User: What chemical problem does this site on the beta-lactamase from Snodgrassella pose?

Advisor: It is a mostly helical surface where lysines lie among leucines and tyrosines. A binder, here an antibody Fv, must cover greasy side chains while leaving charged ones a partner or access to water. Every structure here is modeled, and every verdict on binding is a prediction from that model, not a measurement.

User: The target sequence, possibly a single domain, is: MYSDGLGVKQDYEQAAKYFHLAAEQGNVTAQFNLGVYYRYGYGIKQNYKKALSYYQLAAEQGNIIAQYNLGVIYI

The starting Fv is: VH: EVQLVQSGAEVKKPGESLRISCKGSGYNFRLYPIEWVRQMPGKGLEWMGDIFSSISLKNYSPSFQGHVTISADKSISTAYLQWSSLKASDTAMYYCARAYNIWIDGLAYWGQGTLVTVSS VL: DIVMTQTPLSLPVTPGEPASISCKSSQSLLDKSYGRNDLTWYLQKPGQSPQLLIYWANKRFSGVPDRFSGSGSGTDFTLKISRVEAEDVGVYYCQNDYEEPYTFGQGTKLEIK

Modelled complex:
């Protein structure tokens, strides 16, 4: 039986896969969440370039939190 | 269709400044970093760095940090590579490139290259 | 920095015969979350810009003939051409897409002999 920390890792990995599927279908929240996951390495290897691209994609569709996160990364 | 069109070849002397350009079209320029790759005469490819134009966030390979400046003007979908003082060792072909899409790795779209020749 | 080492550096081939190019990385390129290797192959034909051949070590890019295949995992990768054609002449590069700097191998020049 794995620890609570390992269970959290599995949840992130599964969530990342579902967000990717939804993001490919145009779901703006999933695109934003993939941005967060790539930024911090949740359930996927950290990748700032992909994080920025997903944030930009979500931000251009009106996601206010993605707009904020682009600003925070800039600073 | 995605296109990256670079500025023309340059012949310069050591100590001169230079800015070359890469203009993207056929896609939302703000969604993708523009990546710069150097190829010295008879040599292989070297990743120099990239820029995410939306917030002007740039990253450099350590080998190029402090030696060139990467910049962009998102209003005209153009990325730049700039030297304040060229050296003969800067003689090379310079490519800009972009990934296929956000998900898939790999540089699918390449500019035609800008040949920079620096000689006395 | 991840060092990418290609062998051979020069590869003369008779048309119609197979070719094989090795690429080794100084550390693993395996993204364990997805079971994917962040290794990319390019071809630079004479006088042209590089073109994408293989991504994630073993996935052919759109329009790439099926005589090209990629394999390997971790630190050891191979590009194979099952039957070399004249249009395959050029320099082949592997690239680390795992972490910055995204380093290339030295290149393998494929020539018809």

How are residues identified?

Advisor: Numbering is sequential along each chain. Binder residues are marked heavy-chain or light-chain, and unmarked ones are the target's. Each variant is built on and compared with the incumbent, the best design so far.

User: Is the heavy-chain L31V variant going to bind the target worse?

Advisor: No, it is predicted to bind better and becomes the incumbent. In CDR-H1, heavy-chain Val31 keeps leucine's backbone hydrogen bond to Ser53 and its contacts with Gln56 and Leu57, and now also nestles against Ser53. The shorter side chain may seat the loop more snugly, though contacts elsewhere change too.

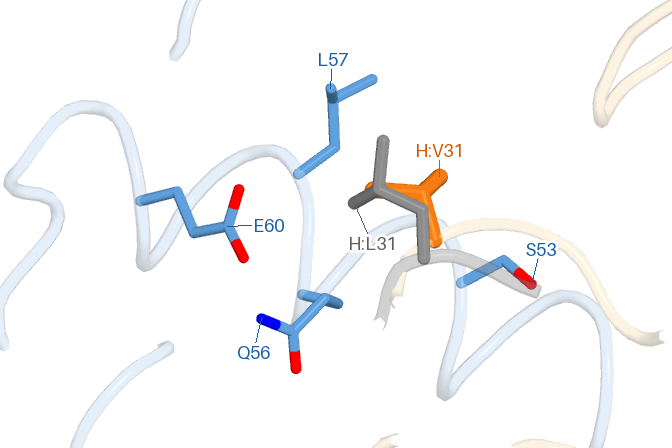
Heavy-chain L31V beside Ser53, Gln56, Leu57 and Glu60, with the old side chain gray, the new one orange and target residues blue. Dashes in these pictures mark polar contacts in a single prediction; the text goes by what most predictions agree on, which may be fewer bonds.

User: Would heavy-chain S56G strengthen the grip?

Advisor: No, predicted binding stays roughly where it was, so the incumbent stands. Neither serine nor glycine at this CDR-H2 position keeps hold of the target.

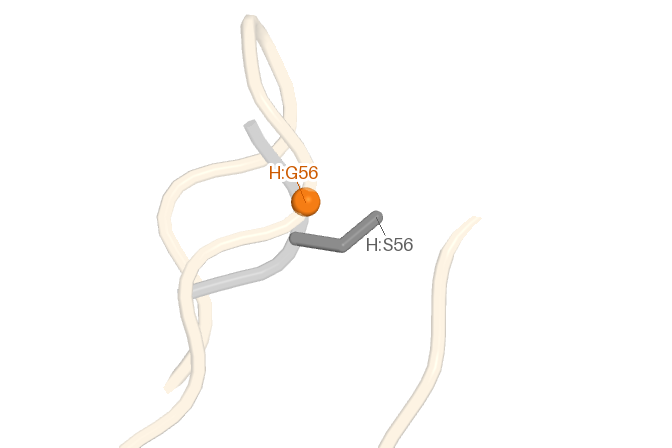
Heavy-chain S56G, with no target residue near enough to draw.

User: Tell me whether heavy-chain F52W/I102E/W103F affects binding.

Advisor: It seems to: predicted binding weakens. The pose shifts, and heavy-chain Trp52 leaves Leu52 and Gln56 for Lys49 and Lys50. In CDR-H3, heavy-chain Glu102 hydrogen-bonds to Tyr54 but sits near the like-charged Glu24, while heavy-chain Phe103 loses tryptophan's contacts with Tyr38 and Lys50. Any of these could contribute.

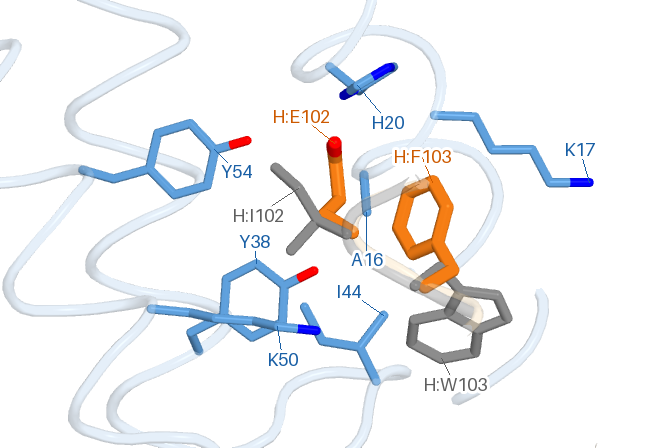
Heavy-chain I102E/W103F near His20, Tyr38, Lys50 and Tyr54, with the old binder overlaid on the new pose.

User: Will heavy-chain L57S bind worse?

Advisor: Yes, worse in the model. This CDR-H2 leucine only grazes Leu52, and serine only grazes Lys49, so local contacts explain little. Farther off, heavy-chain Ile102 loses its backbone bond to Lys50 and light-chain Asp31 lets go of Lys45.

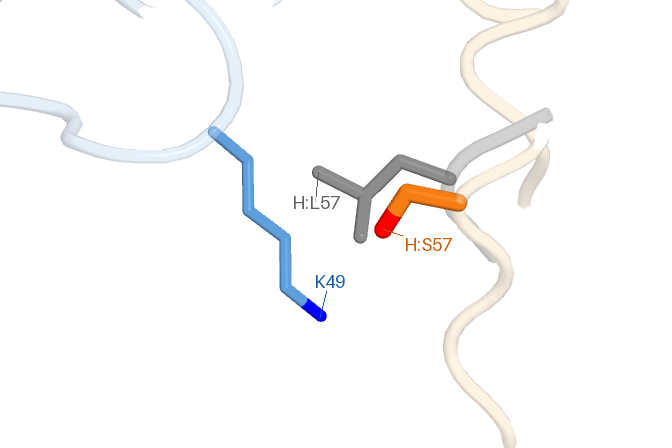
Heavy-chain L57S near Lys49, with the old binder overlaid on the new pose.

User: Would light-chain S33T tighten the hold?

Advisor: No, it is predicted to loosen it. The CDR-L1 threonine still touches Ile44 and adds hydrogen bonds to Lys17 and Gly43. However, heavy-chain Trp103 leaves Tyr38 and Ile44, and heavy-chain Ile102 loses its bond to Lys50, which may outweigh the local gain.

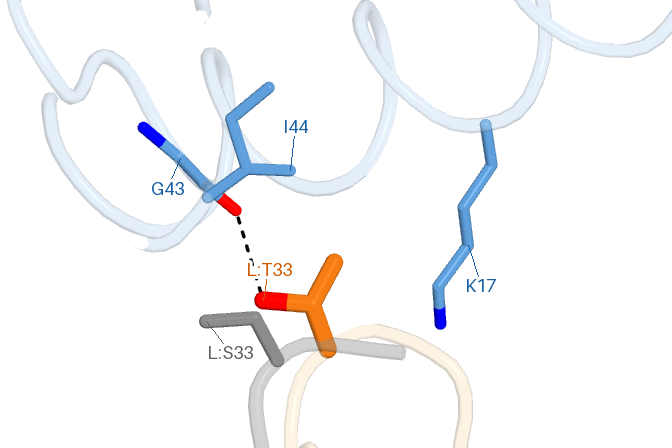
Light-chain S33T near Lys17, Gly43 and Ile44, with the old binder overlaid on the new pose.

User: Does heavy-chain N59E with light-chain Y34T affect binding?

Advisor: Apparently so: computed binding weakens. Heavy-chain Glu59, like asparagine, merely brushes Lys49, forming no salt bridge. Light-chain Thr34 touches His20 but gives up tyrosine's contacts with Glu13 and Ile44. The pose shifts, perhaps for want of that ring, and heavy-chain Ser54 loses its hydrogen bond to Gln56.

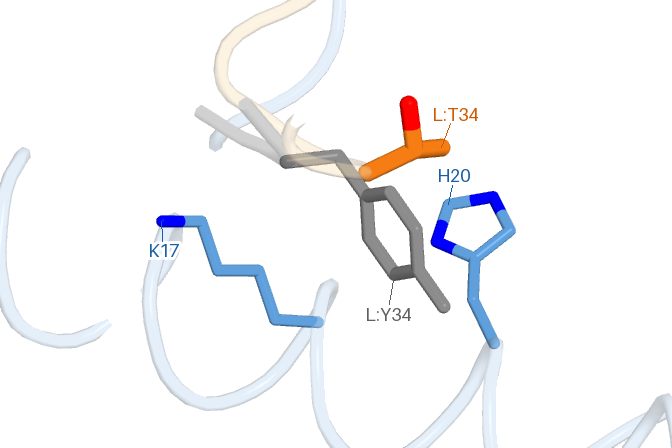
Light-chain Y34T near Lys17 and His20, with the old binder overlaid on the new pose.

User: Is heavy-chain P33F/W103D with light-chain S33T going to bind worse?

Advisor: No, better by prediction, and this variant is the new incumbent. Heavy-chain Phe33 lies against Lys49 and Leu52, where proline made only glancing contact. Heavy-chain Asp103 trades tryptophan's bulk for hydrogen bonds to His20, Tyr38 and Tyr54, whose side chains suit a carboxylate. Light-chain Thr33 keeps serine's contacts with Gly43 and Ile44. Since it fared worse alone, the heavy-chain swaps probably supply the gain, in unknown shares.

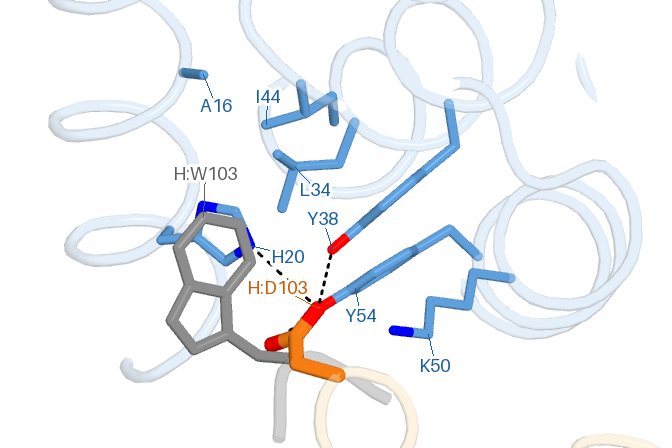
Heavy-chain W103D among His20, Tyr38, Ile44, Lys50 and Tyr54.

User: Would heavy-chain F33L with light-chain E99Q strengthen binding?

Advisor: No, the modeled grip weakens. Heavy-chain Leu33 touches Lys49 but no longer reaches Leu52. Lys49 also loses heavy-chain Glu35 and light-chain Tyr102, pairing with light-chain Glu100 instead. Light-chain position 99 stays clear of the target either way, so the lost ring is the likelier cause.

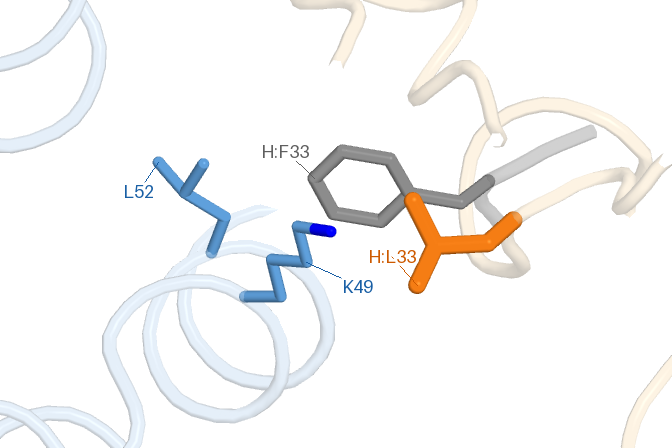
Heavy-chain F33L beside Lys49 and Leu52.

User: Tell me whether heavy-chain R30K/I55V changes binding.

Advisor: It doesn't appear to in the predictions, and the incumbent stays. Heavy-chain Lys30 keeps arginine's contact with Gln56 and adds a salt bridge to Glu60. Heavy-chain Val55 holds Tyr74 but loses Leu52. The changes may cancel, or both may be minor.

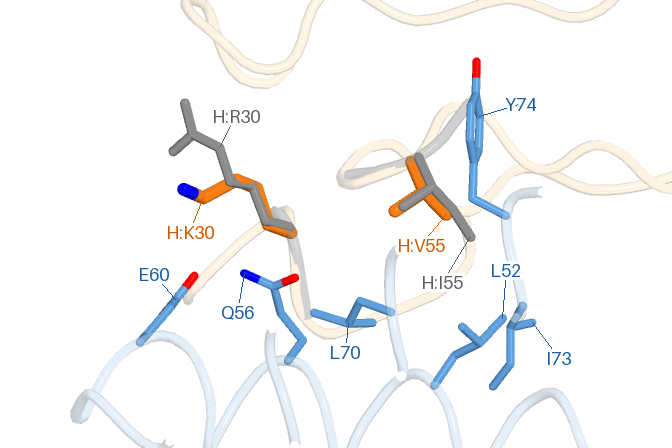
Heavy-chain R30K/I55V near Leu52, Gln56, Glu60 and Tyr74.

User: Will heavy-chain F33N/I55W with light-chain Y34G bind worse?

Advisor: Yes, far worse in the model. Heavy-chain Asn33 loses Leu52 and scarcely meets Lys49, while light-chain Gly34 has no side chain to cover Ile44. Heavy-chain Trp55 keeps Tyr74 but exchanges Leu52 for Leu70, and heavy-chain Arg30 and Ser54 release Gln56. Uncovering greasy surface in separate places plausibly adds up.

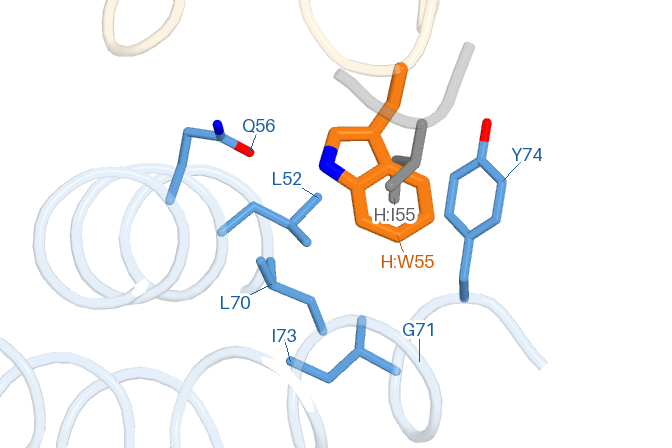
Heavy-chain I55W near Leu52, Gln56, Leu70 and Tyr74.

User: Would heavy-chain I55V alone strengthen the grip?

Advisor: No, expected binding is about level, and the swap is not kept. Valine again retains Tyr74 and drops Leu52, so isoleucine's extra reach seems dispensable. That suggests heavy-chain R30K also adds little, despite its salt bridge.

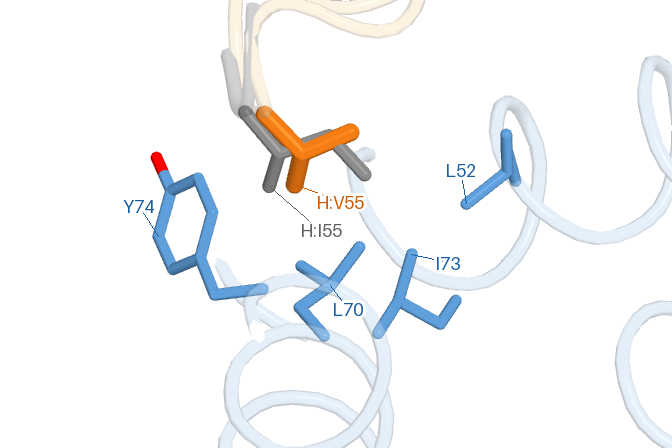
Heavy-chain I55V near Leu52, Leu70, Ile73 and Tyr74.

User: Does heavy-chain S56G/L57Y affect binding?

Advisor: It seems to: predicted binding improves, making this the incumbent. Heavy-chain Tyr57 rests on Leu52, whereas leucine touches Tyr48 in the preceding design. Heavy-chain Gly56 stays off the target and is neutral alone in an earlier design. The ring covering Leu52 is therefore the likelier contributor, though glycine may help the loop accommodate it.

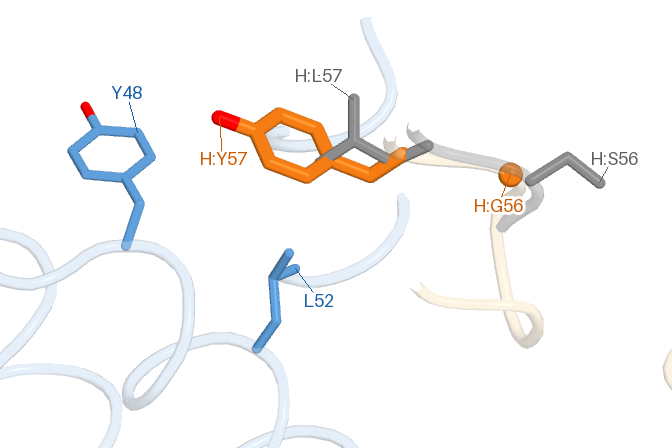
Heavy-chain S56G/L57Y beside Tyr48 and Leu52.

User: Is light-chain Y34F/K59N going to bind worse?

Advisor: No, about equally by prediction, so the incumbent holds. Light-chain Phe34 loses tyrosine's hydrogen bond to His20 but still lies against Lys17, His20 and Ile44, suggesting that the ring matters more than the hydroxyl. Light-chain position 59, in CDR-L2, makes no lasting contact either way.

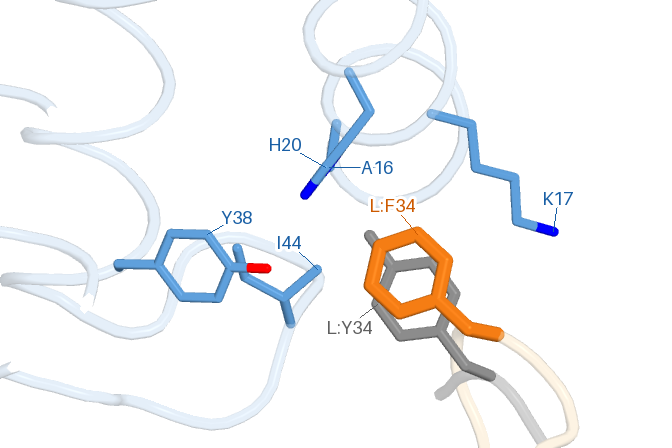
Light-chain Y34F near Lys17, His20, Tyr38 and Ile44.

User: Would heavy-chain D50R/S54L/I55T tighten the hold?

Advisor: No, the computed grip is far weaker. Heavy-chain Arg50 replaces a salt bridge to Lys49 with a like charge. Heavy-chain Leu54 touches Gln56 and Leu70 but cannot supply serine's hydrogen bond, and heavy-chain Thr55 keeps Tyr74 while losing Leu52. The charge reversal is the leading suspect, though it is not isolated.

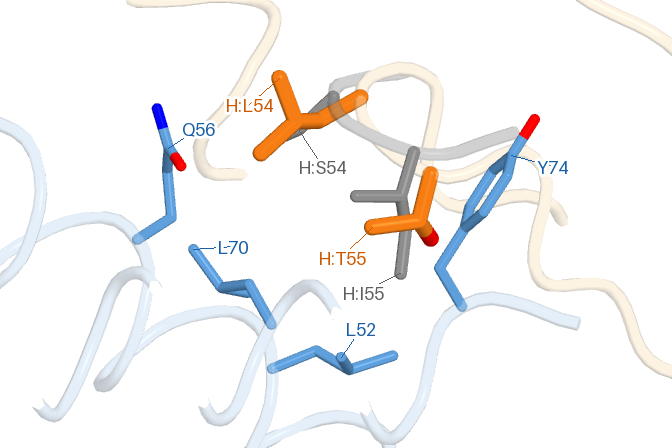
Heavy-chain S54L/I55T near Leu52, Gln56, Leu70 and Tyr74.

User: Tell me whether heavy-chain Y57V/I102L affects binding.

Advisor: Apparently it does: modeled binding weakens. Heavy-chain Val57 still meets Leu52, with a smaller side chain. Heavy-chain Leu102 keeps Tyr54 but loses isoleucine's contacts with Lys50, Ser53 and Leu57. These isomers are similarly greasy, so branching may matter along this helix, although valine could share the blame.

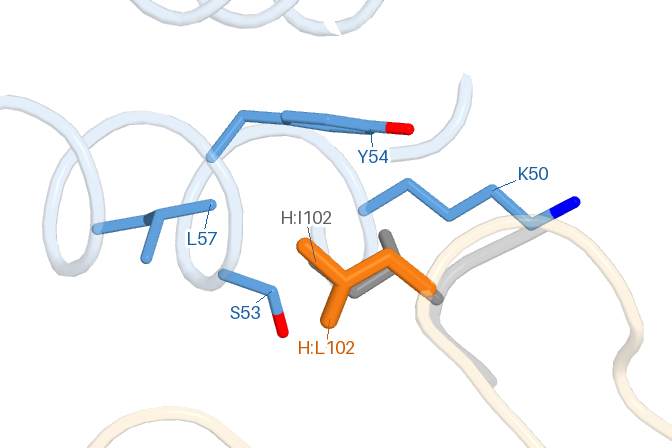
Heavy-chain I102L beside Lys50, Ser53, Tyr54 and Leu57.

User: Will heavy-chain R30N/F33S bind worse?

Advisor: Yes, that is the prediction. Heavy-chain Asn30 preserves the Gln56 contact, while heavy-chain Ser33 touches Lys49 but falls short of Leu52. Again, a smaller residue at heavy-chain position 33 accompanies a decline, pointing to the missing ring.

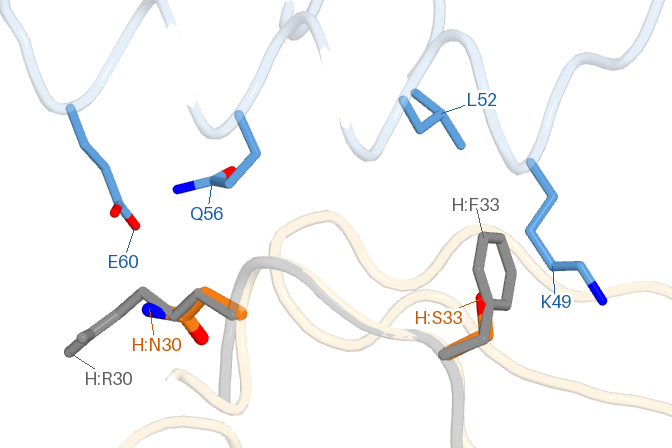
Heavy-chain R30N/F33S near Lys49, Leu52, Gln56 and Glu60.

User: Would heavy-chain F33L/E35D with light-chain Y98E strengthen binding?

Advisor: No, it is expected to weaken it. Heavy-chain Leu33 misses Leu52, and the shorter heavy-chain Asp35 lacks glutamate's salt bridge to Lys49. In CDR-L3, light-chain Glu98 keeps the backbone bond to Lys45 and adds a salt bridge there, while light-chain Glu100 picks up Lys49. The new ion pairs apparently do not repay the losses.

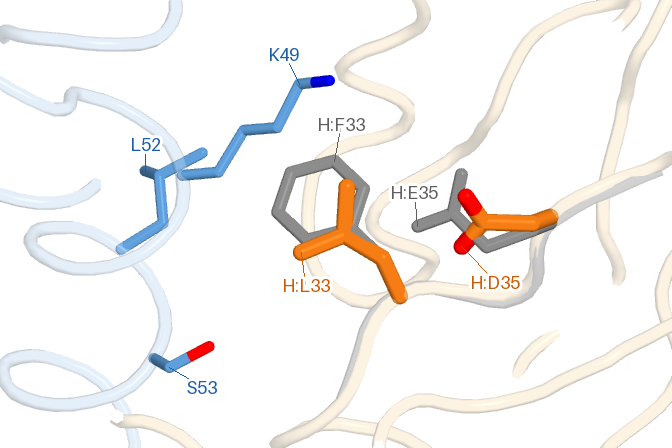
Heavy-chain F33L/E35D near Lys49, Leu52 and Ser53.

User: Does heavy-chain R30D/F52M with light-chain T33Y affect binding?

Advisor: It seems to: predicted binding drops. Heavy-chain Asp30 still touches Gln56 but brings a negative charge near Glu60. Heavy-chain Met52 loses Ser53, and heavy-chain Phe33 slips off Leu52. Light-chain Tyr33 extends beyond Ile44 to Glu13, Gly43 and Lys45, but repulsion and poorer packing may outweigh that.

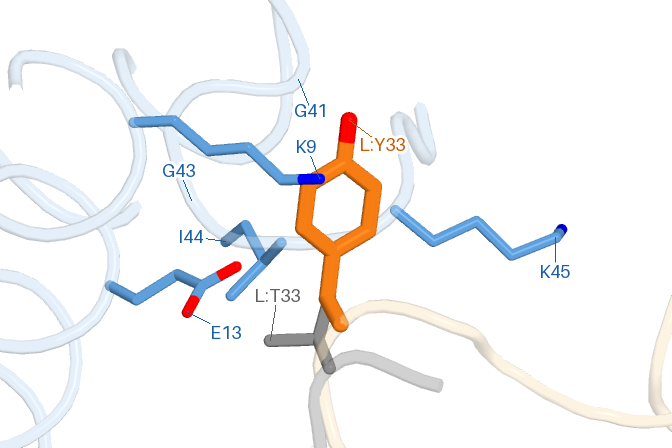
Light-chain T33Y near Glu13, Gly43, Ile44 and Lys45.

User: Which design is best overall?

Advisor: The incumbent, carrying heavy-chain L31V/P33F/S56G/L57Y/W103D and light-chain S33T. It is predicted to bind far better than the start, with moderate confidence in the modeled interface.

Its sequence is: VH: EVQLVQSGAEVKKPGESLRISCKGSGYNFRVYFIEWVRQMPGKGLEWMGDIFSSIGYKNYSPSFQGHVTISADKSISTAYLQWSSLKASDTAMYYCARAYNIDIDGLAYWGQGTLVTVSS VL: DIVMTQTPLSLPVTPGEPASISCKSSQSLLDKTYGRNDLTWYLQKPGQSPQLLIYWANKRFSGVPDRFSGSGSGTDFTLKISRVEAEDVGVYYCQNDYEEPYTFGQGTKLEIK

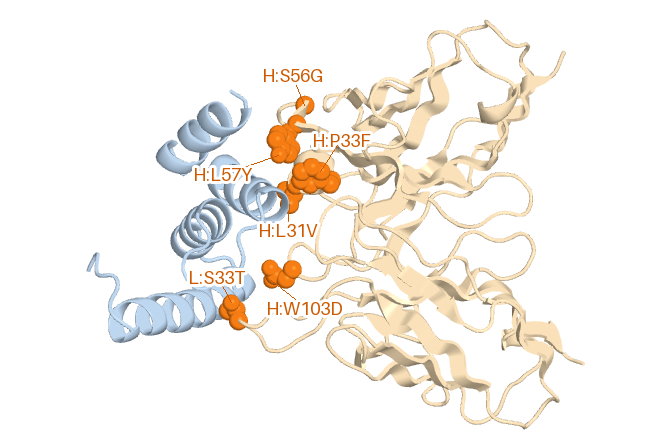
The final complex, with the target pale blue, the binder pale orange and side chains that differ from the start as orange spheres.

User: What does this target want from a binder?

Advisor: The predictions favor aromatic cover over Leu52 from heavy-chain Phe33, Phe52 and Tyr57, with acidic partners for the nearby lysines: heavy-chain Glu35 and Asp50 for Lys49, and heavy-chain Asp105 for Lys50. Along the same helix, they favor branched heavy-chain Val31 and Ile102 around Ser53 and Leu57, and a small hydrogen-bonding heavy-chain Ser54 at Gln56.

The best model also has heavy-chain Asp103 bonding to His20 and Tyr54, and the backbone of light-chain Tyr98 holding Lys45. Either tyrosine or phenylalanine at light-chain position 34 covers Ile44, and either isoleucine or valine at heavy-chain position 55 meets Tyr74.

The predictions disfavor shrinking those rings, placing positive charge beside Lys49, or adding acids that crowd Glu60 or Glu24, though most of that evidence comes from combined swaps. They also favor judging the whole interface, since an extra hydrogen bond or salt bridge often brings no predicted gain.